Scientist: The starting design is a 69-residue minibinder: SEEVRKEIERALRRISRELARNAKSPEAERLRREIEENIEGFRGHPSPFWFLIAAENYAREAREILAAA

Its target is a bacterial SCP2 domain-containing protein: MRLSLLLFLLSVKLKMAAKTNEAFQNYIGTIELKILIKTANNRWGRLFVFDKGKVSSIGGANHISDAALVWSDPGSAFSVMLKGTEEASFNAAAKGKLKVEGMAYYIQWFNDAVKIIM

Computed backbone of the complex, before any changes:
């Protein structure tokens, strides 16, 4: 599935940045945080784990997390994430295609982390 | 902007008060707690973007809880 590949590639970029990108290393520091990106039907997802300077991920949607981005369907998730703009994400949320579960400020933190490596 | 963040905060506090008056469920208490934690977490943040998205989600969830009460 295209969404699963996109999430995996994101995890590889984040993991590499944790090893090689000084700005990213300084930003994530020693934080302990679990961010889940998934579809509402729990068919597709990936958990991103930040653990004391290391980044890892686990495929699937059935994970406990500190915050989650929940997409109505994998097509919307893929399309919006590929565009990568705040406008695209906001429009998706306004249409009910994107929801935040848990602590939304952790989602902001995650997005800021991703912006560093893009 | 700071003005947008304050407007979102006011809307969320209104929702929290309505929940307190009209719903006594564990779901309502959890939502009220989560709203307050997010308001505090976003205090001083330069971008209100994810705060606005969260607020829309909370408003929708609050309507569902109030309808079930």
């Amino acid at each position: 599935m295209r969404l699963s590949l996109l999430l995996f590639l994101l995890s590889v970029k984040l993991k590499m940045a944790a090893k090689t990108n000084e700005a990213f290393q300084n930003y994530i520091g020693t934080i302990e945080l679990k961010i889940l990106i998934k579809t509402a039907n729990n068919r597709w997802g990936r958990l991103f784990v930040f653990d004391k300077g290391k980044v890892s991920s686990i495929g699937g949607a059935n994970h406990i997390s500190d915050a989650a981005l929940v997409w109505s369907d994998p097509g919307s998730a893929f399309s919006v994430m590929l565009k990568g703009t705040e406008e695209a994400s906001f429009n998706a949320a306004a249409k009910g295609k994107l929801k935040v579960e848990g602590m939304a400020y952790y989602i902001q933190w995650f997005n800021d982390a991703v912006k560093i490596i893009m | 902007s700071e003005e947008v963040r304050k407007e979102i905060e006011r809307a969320l506090r209104r929702i929290s008060r309505e929940l307190a008056r009209n719903a006594k469920s564990p779901e309502a208490e959890r939502l009220r707690r989560e709203i307050e934690e997010n308001i505090e977490g976003f205090r001083g943040h330069p971008s209100p973007f994810w705060f606005l998205i969260a607020a829309e989600n909370y408003a929708r969830e609050a309507r569902e809880i109030l309808a079930a009460a």

How does the binder sit?

Colleague: It has no reliable placement on the target. All structures and binding outcomes here are computed predictions, not laboratory measurements.

Scientist: What happens with valine in place of the binder's Asn38 and asparagine in place of Phe42?

Colleague: The pair underperforms the start in silico. Both swaps lie in helix 2, and neither design settles into a clear pose, so contacts cannot explain the drop.

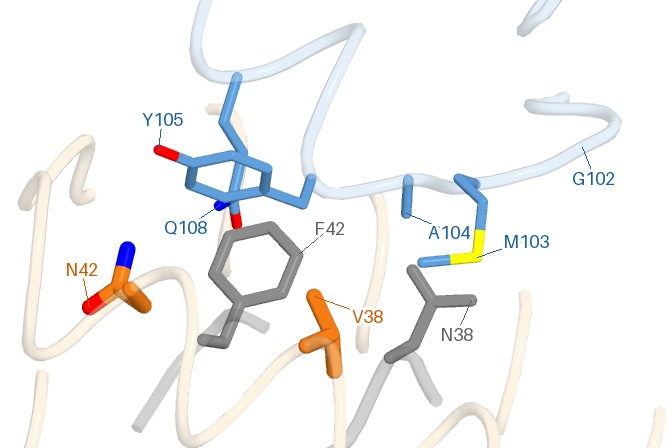
Valine in place of Asn38 and asparagine in place of Phe42, with old side chains gray, new ones orange, and target residues, including Ala104 and Tyr105, blue. Throughout, dashed lines are the polar contacts of just the one model drawn; only those that persist from model to model count as bonds in the text.

Scientist: And phenylalanine in place of Gly41, with aspartate in place of Asn57?

Colleague: This step also underperforms the start in silico. Helix 2 gains a ring and helix 3 a negative charge, but the placement stays uncertain.

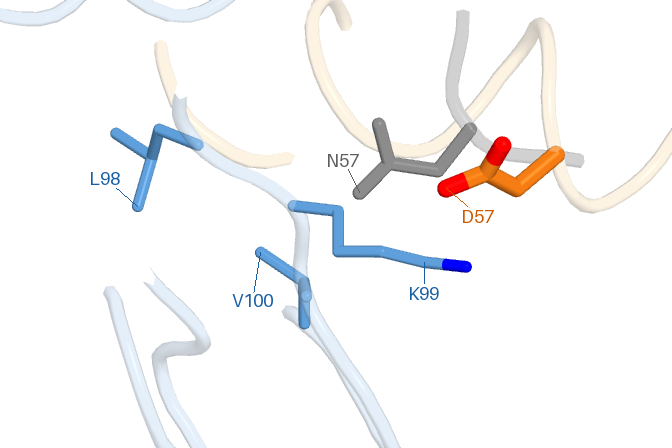
Aspartate in place of Asn57, with target Leu98, Lys99 and Val100.

Scientist: What about threonine in place of Asn57 and aspartate in place of Arg60?

Colleague: In silico, it underperforms the start, which remains the running best. Helix 3 takes a branched residue and a charge reversal, with no dependable interface to interpret.

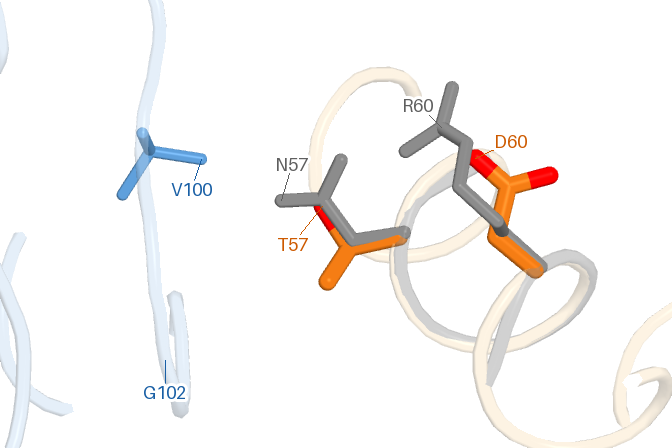
Threonine in place of Asn57 and aspartate in place of Arg60, with target Val100 and Gly102 and the old binder overlaid on the new pose.

Scientist: Tyrosine in place of Phe42?

Colleague: That outperforms the start in silico by a wide margin and becomes the running best. The binder now has a defined pose, with Tyr42 lying against target Ala104, Tyr105 and Gln108 and hydrogen-bonding to that glutamine. The swap adds only a hydroxyl, which probably helps fix the ring's position by giving it a polar partner.

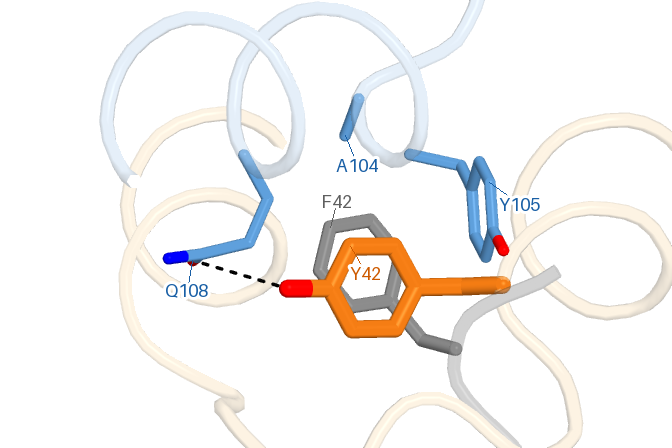
Tyrosine in place of Phe42, with target Ala104, Tyr105 and Gln108.

Scientist: Keeping Tyr42, what does lysine in place of Phe49 do?

Colleague: It heavily underperforms the running best in silico. Phe49, in helix 3, rests on target Glu86, Ser89 and Phe90. Lysine keeps only Glu86, forming a salt bridge, and brings its charge near the target's positive Lys115. Binder Trp50 and Ile53 pick up target Ser89, but Ile53 leaves target Ala93 and Val100. The salt bridge apparently cannot repay the lost packing.

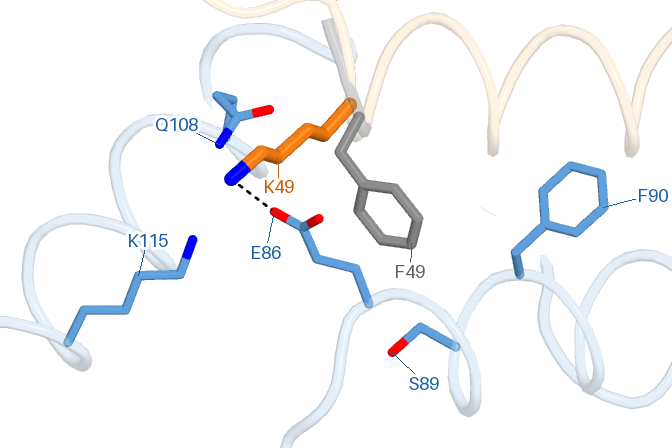
Lysine in place of Phe49, with target Glu86, Ser89, Phe90 and Lys115.

Scientist: How about leucine in place of Asn38 and threonine in place of Tyr42?

Colleague: Together they underperform badly in silico, and the pose becomes uncertain. Asn38 hydrogen-bonds to the backbone of target Gly102 and Ala104, which leucine's side chain cannot do, and threonine lacks tyrosine's ring and reach. Either loss could be responsible.

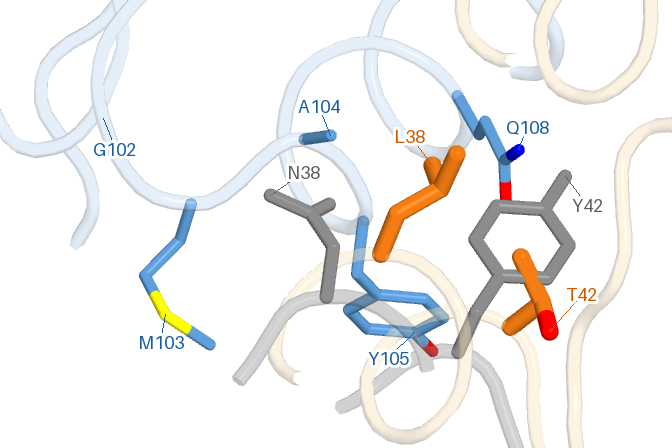
Leucine in place of Asn38 and threonine in place of Tyr42, with target Gly102, Ala104 and Gln108.

Scientist: Glutamate in place of Ser47, with proline in place of Asn57?

Colleague: This step underperforms sharply in silico, leaving no clear pose. In the running best, loop residue Ser47 touches target Gln108, while Asn57 hydrogen-bonds to the backbone of target Leu98 and Val100 and rests against Lys99. Proline cannot make those bonds and may distort helix 3, though the glutamate could contribute too.

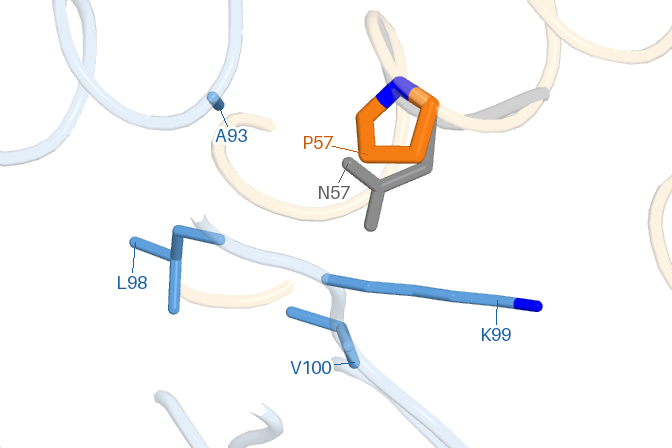
Proline in place of Asn57, overlaid on the earlier pose, with target Leu98, Lys99 and Val100.

Scientist: What of glutamine in place of Glu37 and isoleucine in place of Phe49?

Colleague: In silico they underperform by a long way, without a trustworthy placement. Glu37, in helix 2, only grazes target Met103, so suspicion falls on losing the ring against target Phe90, although the swaps are not separated.

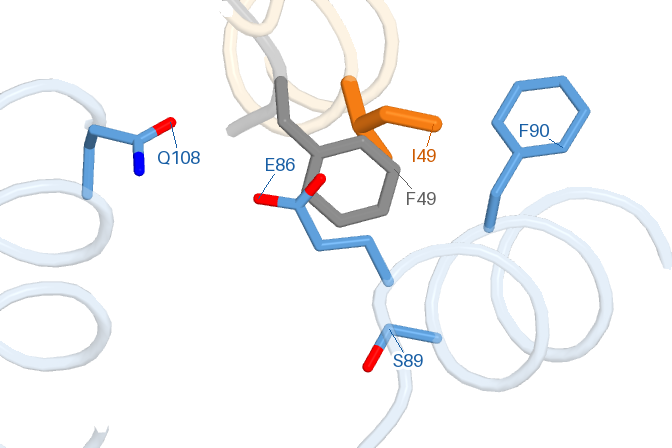
Isoleucine in place of Phe49, with target Glu86, Ser89 and Phe90.

Scientist: And alanine in place of Arg60?

Colleague: It greatly underperforms in silico, and the pose is no longer defined. Arg60 hydrogen-bonds to the backbone of target Ala94 and lies against Gly96. Alanine is probably too short to reach that patch.

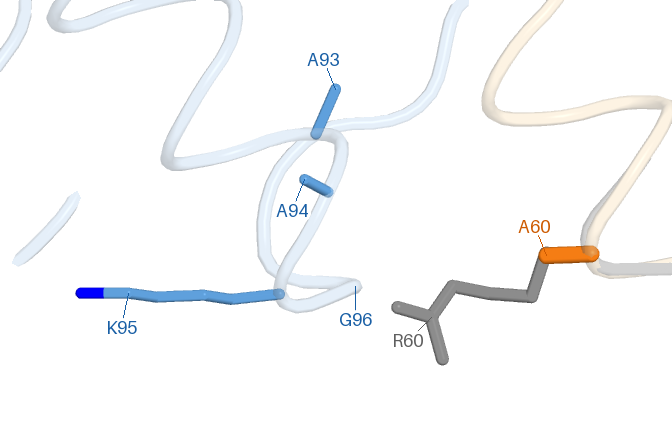
Alanine in place of Arg60, overlaid on the earlier pose, with target Ala94 and Gly96.

Scientist: Lysine in place of Leu52, with isoleucine in place of Arg60?

Colleague: This pair outperforms the running best in silico, so both helix 3 swaps carry forward alongside Tyr42. Lys52 leans on target Phe90 as leucine does, presumably through its carbon chain. Ile60 gives up arginine's hydrogen bond and just brushes target Ala93 and Ala94. That bond thus seems dispensable here, but the contacts do not explain the gain, and neither swap can take sole credit.

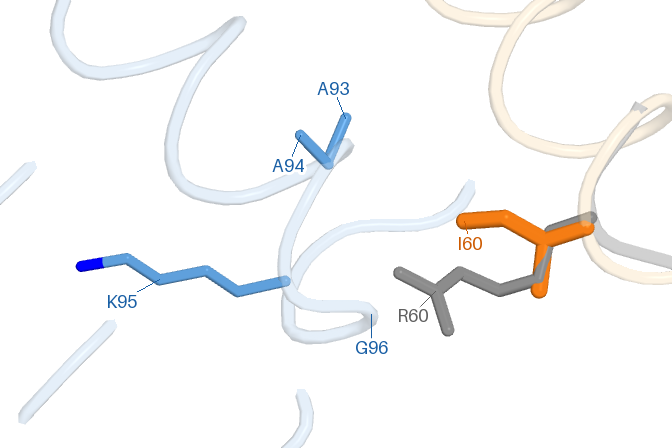
Isoleucine in place of Arg60, with target Ala93, Ala94 and Gly96.

Scientist: What follows from tyrosine in place of Gly41 and glutamate in place of Ile60?

Colleague: The variant strongly underperforms the new running best in silico and has no settled pose. Gly41 lightly touches target Met103 and Tyr105, so a ring may crowd them, while glutamate would put a charge beside target Ala93 and Ala94.

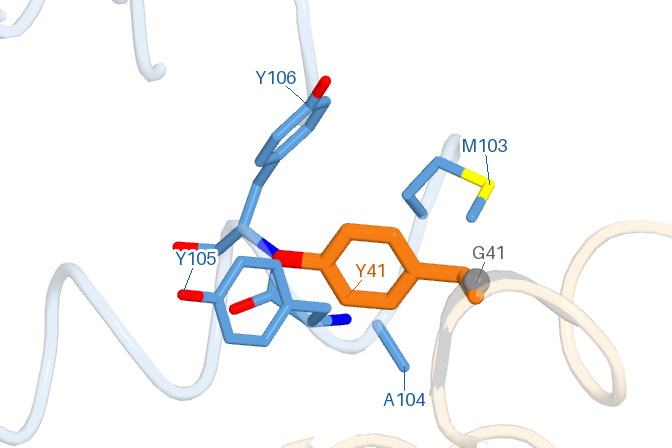
Tyrosine in place of Gly41, overlaid on the earlier pose, with target Met103 and Tyr105.

Scientist: And alanine in place of Gly41, alone?

Colleague: That too underperforms by a wide margin in silico. The methyl presses on target Met103. Elsewhere, binder His45 replaces Ser47 against target Gln108, and binder Glu56 loses target Phe90 and Ala93. Even a little bulk here seems to shift the binder.

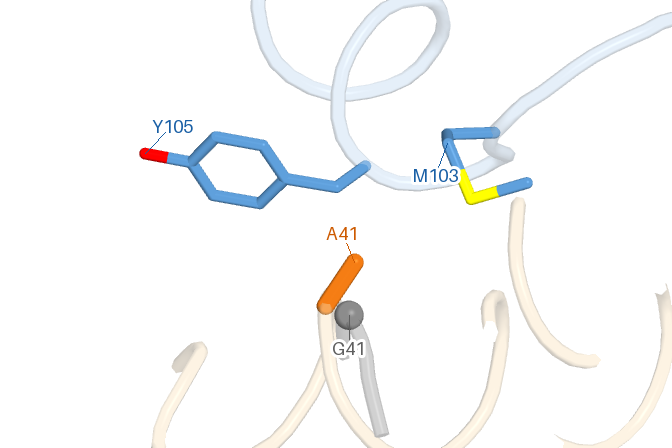
Alanine in place of Gly41, with target Met103 and Tyr105.

Scientist: What does phenylalanine in place of Tyr42 do now?

Colleague: In silico, it underperforms severely. The ring still meets target Ala104, Tyr105 and Gln108, but its hydrogen bond is gone. Binder Ser47 now bonds to that glutamine and His45 touches it, yet Asn38 loses its bond to target Gly102 and Ile53 leaves target Val100. This suggests the hydroxyl helps align the wider interface.

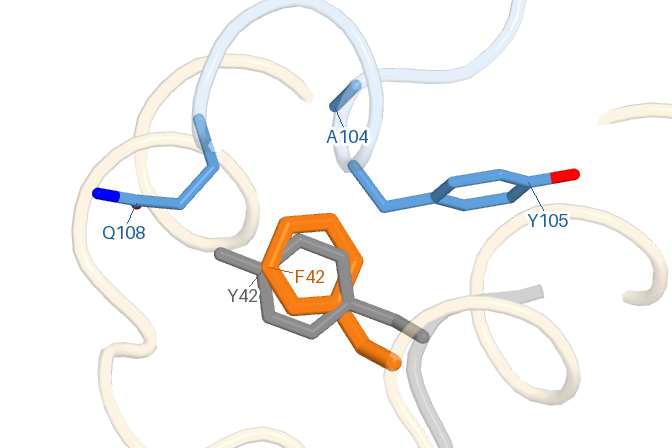
Phenylalanine in place of Tyr42, with target Ala104, Tyr105 and Gln108.

Scientist: Alanine in place of Phe49, with histidine in place of Asn57?

Colleague: They underperform heavily in silico, with no reliable pose. Alanine removes the ring facing target Phe90, and histidine may fit the backbone of target Leu98 and Val100 less well than asparagine's small amide. Their shares are unknown.

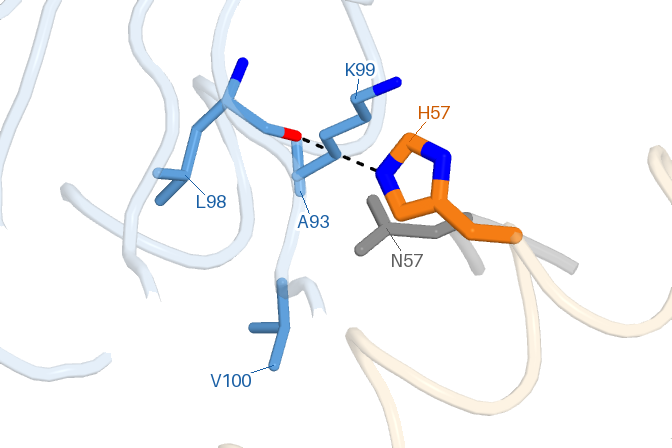
Histidine in place of Asn57, with target Leu98, Lys99 and Val100.

Scientist: How about aspartate in place of Glu37 and lysine in place of Phe49?

Colleague: This step underperforms in silico. Asp37 skims target Met103 just as glutamate does. Lys49 keeps target Glu86 but loses Ser89 and Phe90, and binder Ile53 again trades target Ala93 and Val100 for Ser89. Lost nonpolar packing is the likelier cause.

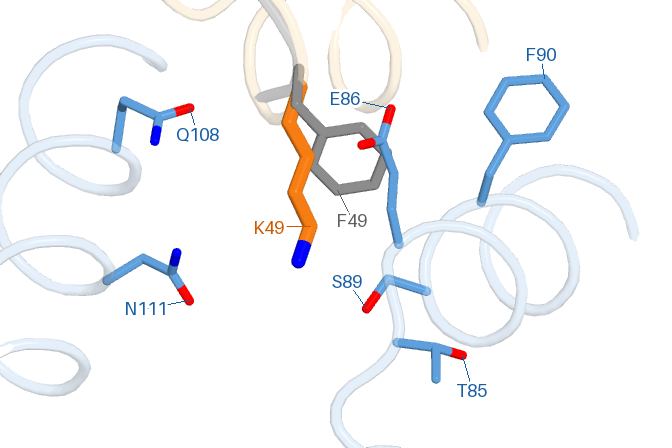
Lysine in place of Phe49, with target Glu86, Ser89 and Phe90.

Scientist: And arginine in place of both Glu56 and Glu61?

Colleague: The double charge reversal in helix 3 greatly underperforms in silico. Glu56 lies across target Phe90, Ala93 and Ala94, whereas arginine keeps only Ala94, adding a bond to its backbone. Glu61 faintly touches target Lys99, but Arg61 finds no lasting partner. Binder Ala54 gains target Val100, while Lys52 loses target Phe90. Uncovering that ring may be the cost, though either swap could matter.

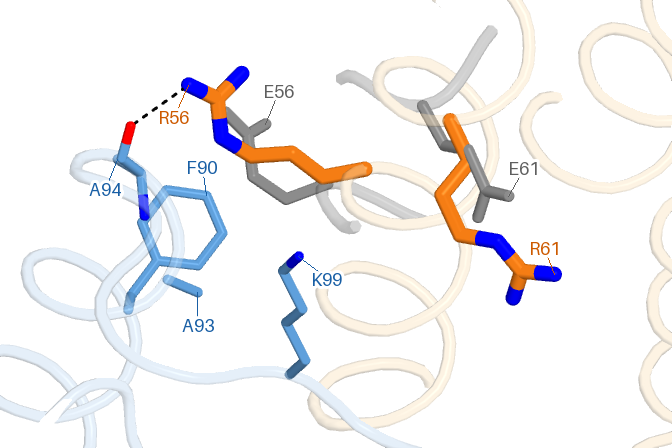
Arginine in place of Glu56 and Glu61, with target Phe90, Ala93, Ala94 and Lys99.

Scientist: Which design is best overall?

Colleague: The one carrying Tyr42, Lys52 and Ile60, which far outperforms the start in silico and has a confidently predicted interface: SEEVRKEIERALRRISRELARNAKSPEAERLRREIEENIEGYRGHPSPFWFKIAAENYAIEAREILAAA

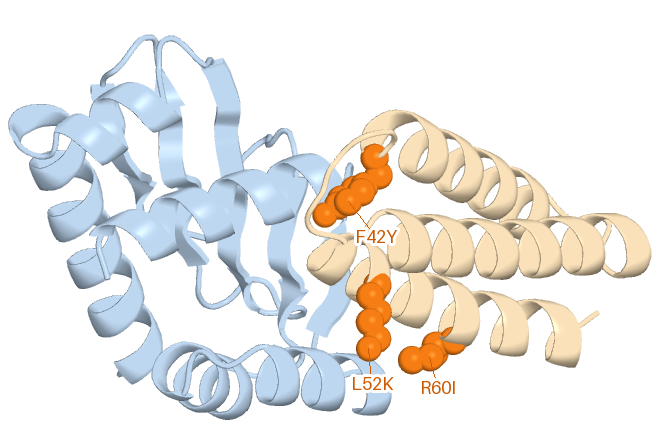
The final complex, with the target pale blue, the binder pale orange and side chains differing from the start as orange spheres.

Scientist: So what does this target want from a binder?

Colleague: The predictions favor nonpolar packing flanked by well-placed hydrogen bonds. On helix 2, that means tyrosine at 42 to pack and bond with target Gln108, and glycine at 41 to leave room. On helix 3, they favor phenylalanine at 49, which joins Lys52, Ile53 and Glu56 around target Phe90. Binder Trp50 nestles among target Leu69, Leu98, Val100 and Ile107, although no swap tests it or Ile53. Asparagines at 38 and 57 suit exposed target backbone, and isoleucine at 60 is favored together with lysine at 52, though those preferences rest on paired swaps.

The predictions discourage adding bulk at 41, dropping the hydroxyl at 42, trimming 60 to alanine, or trading the ring at 49 for lysine, even when it offers a salt bridge.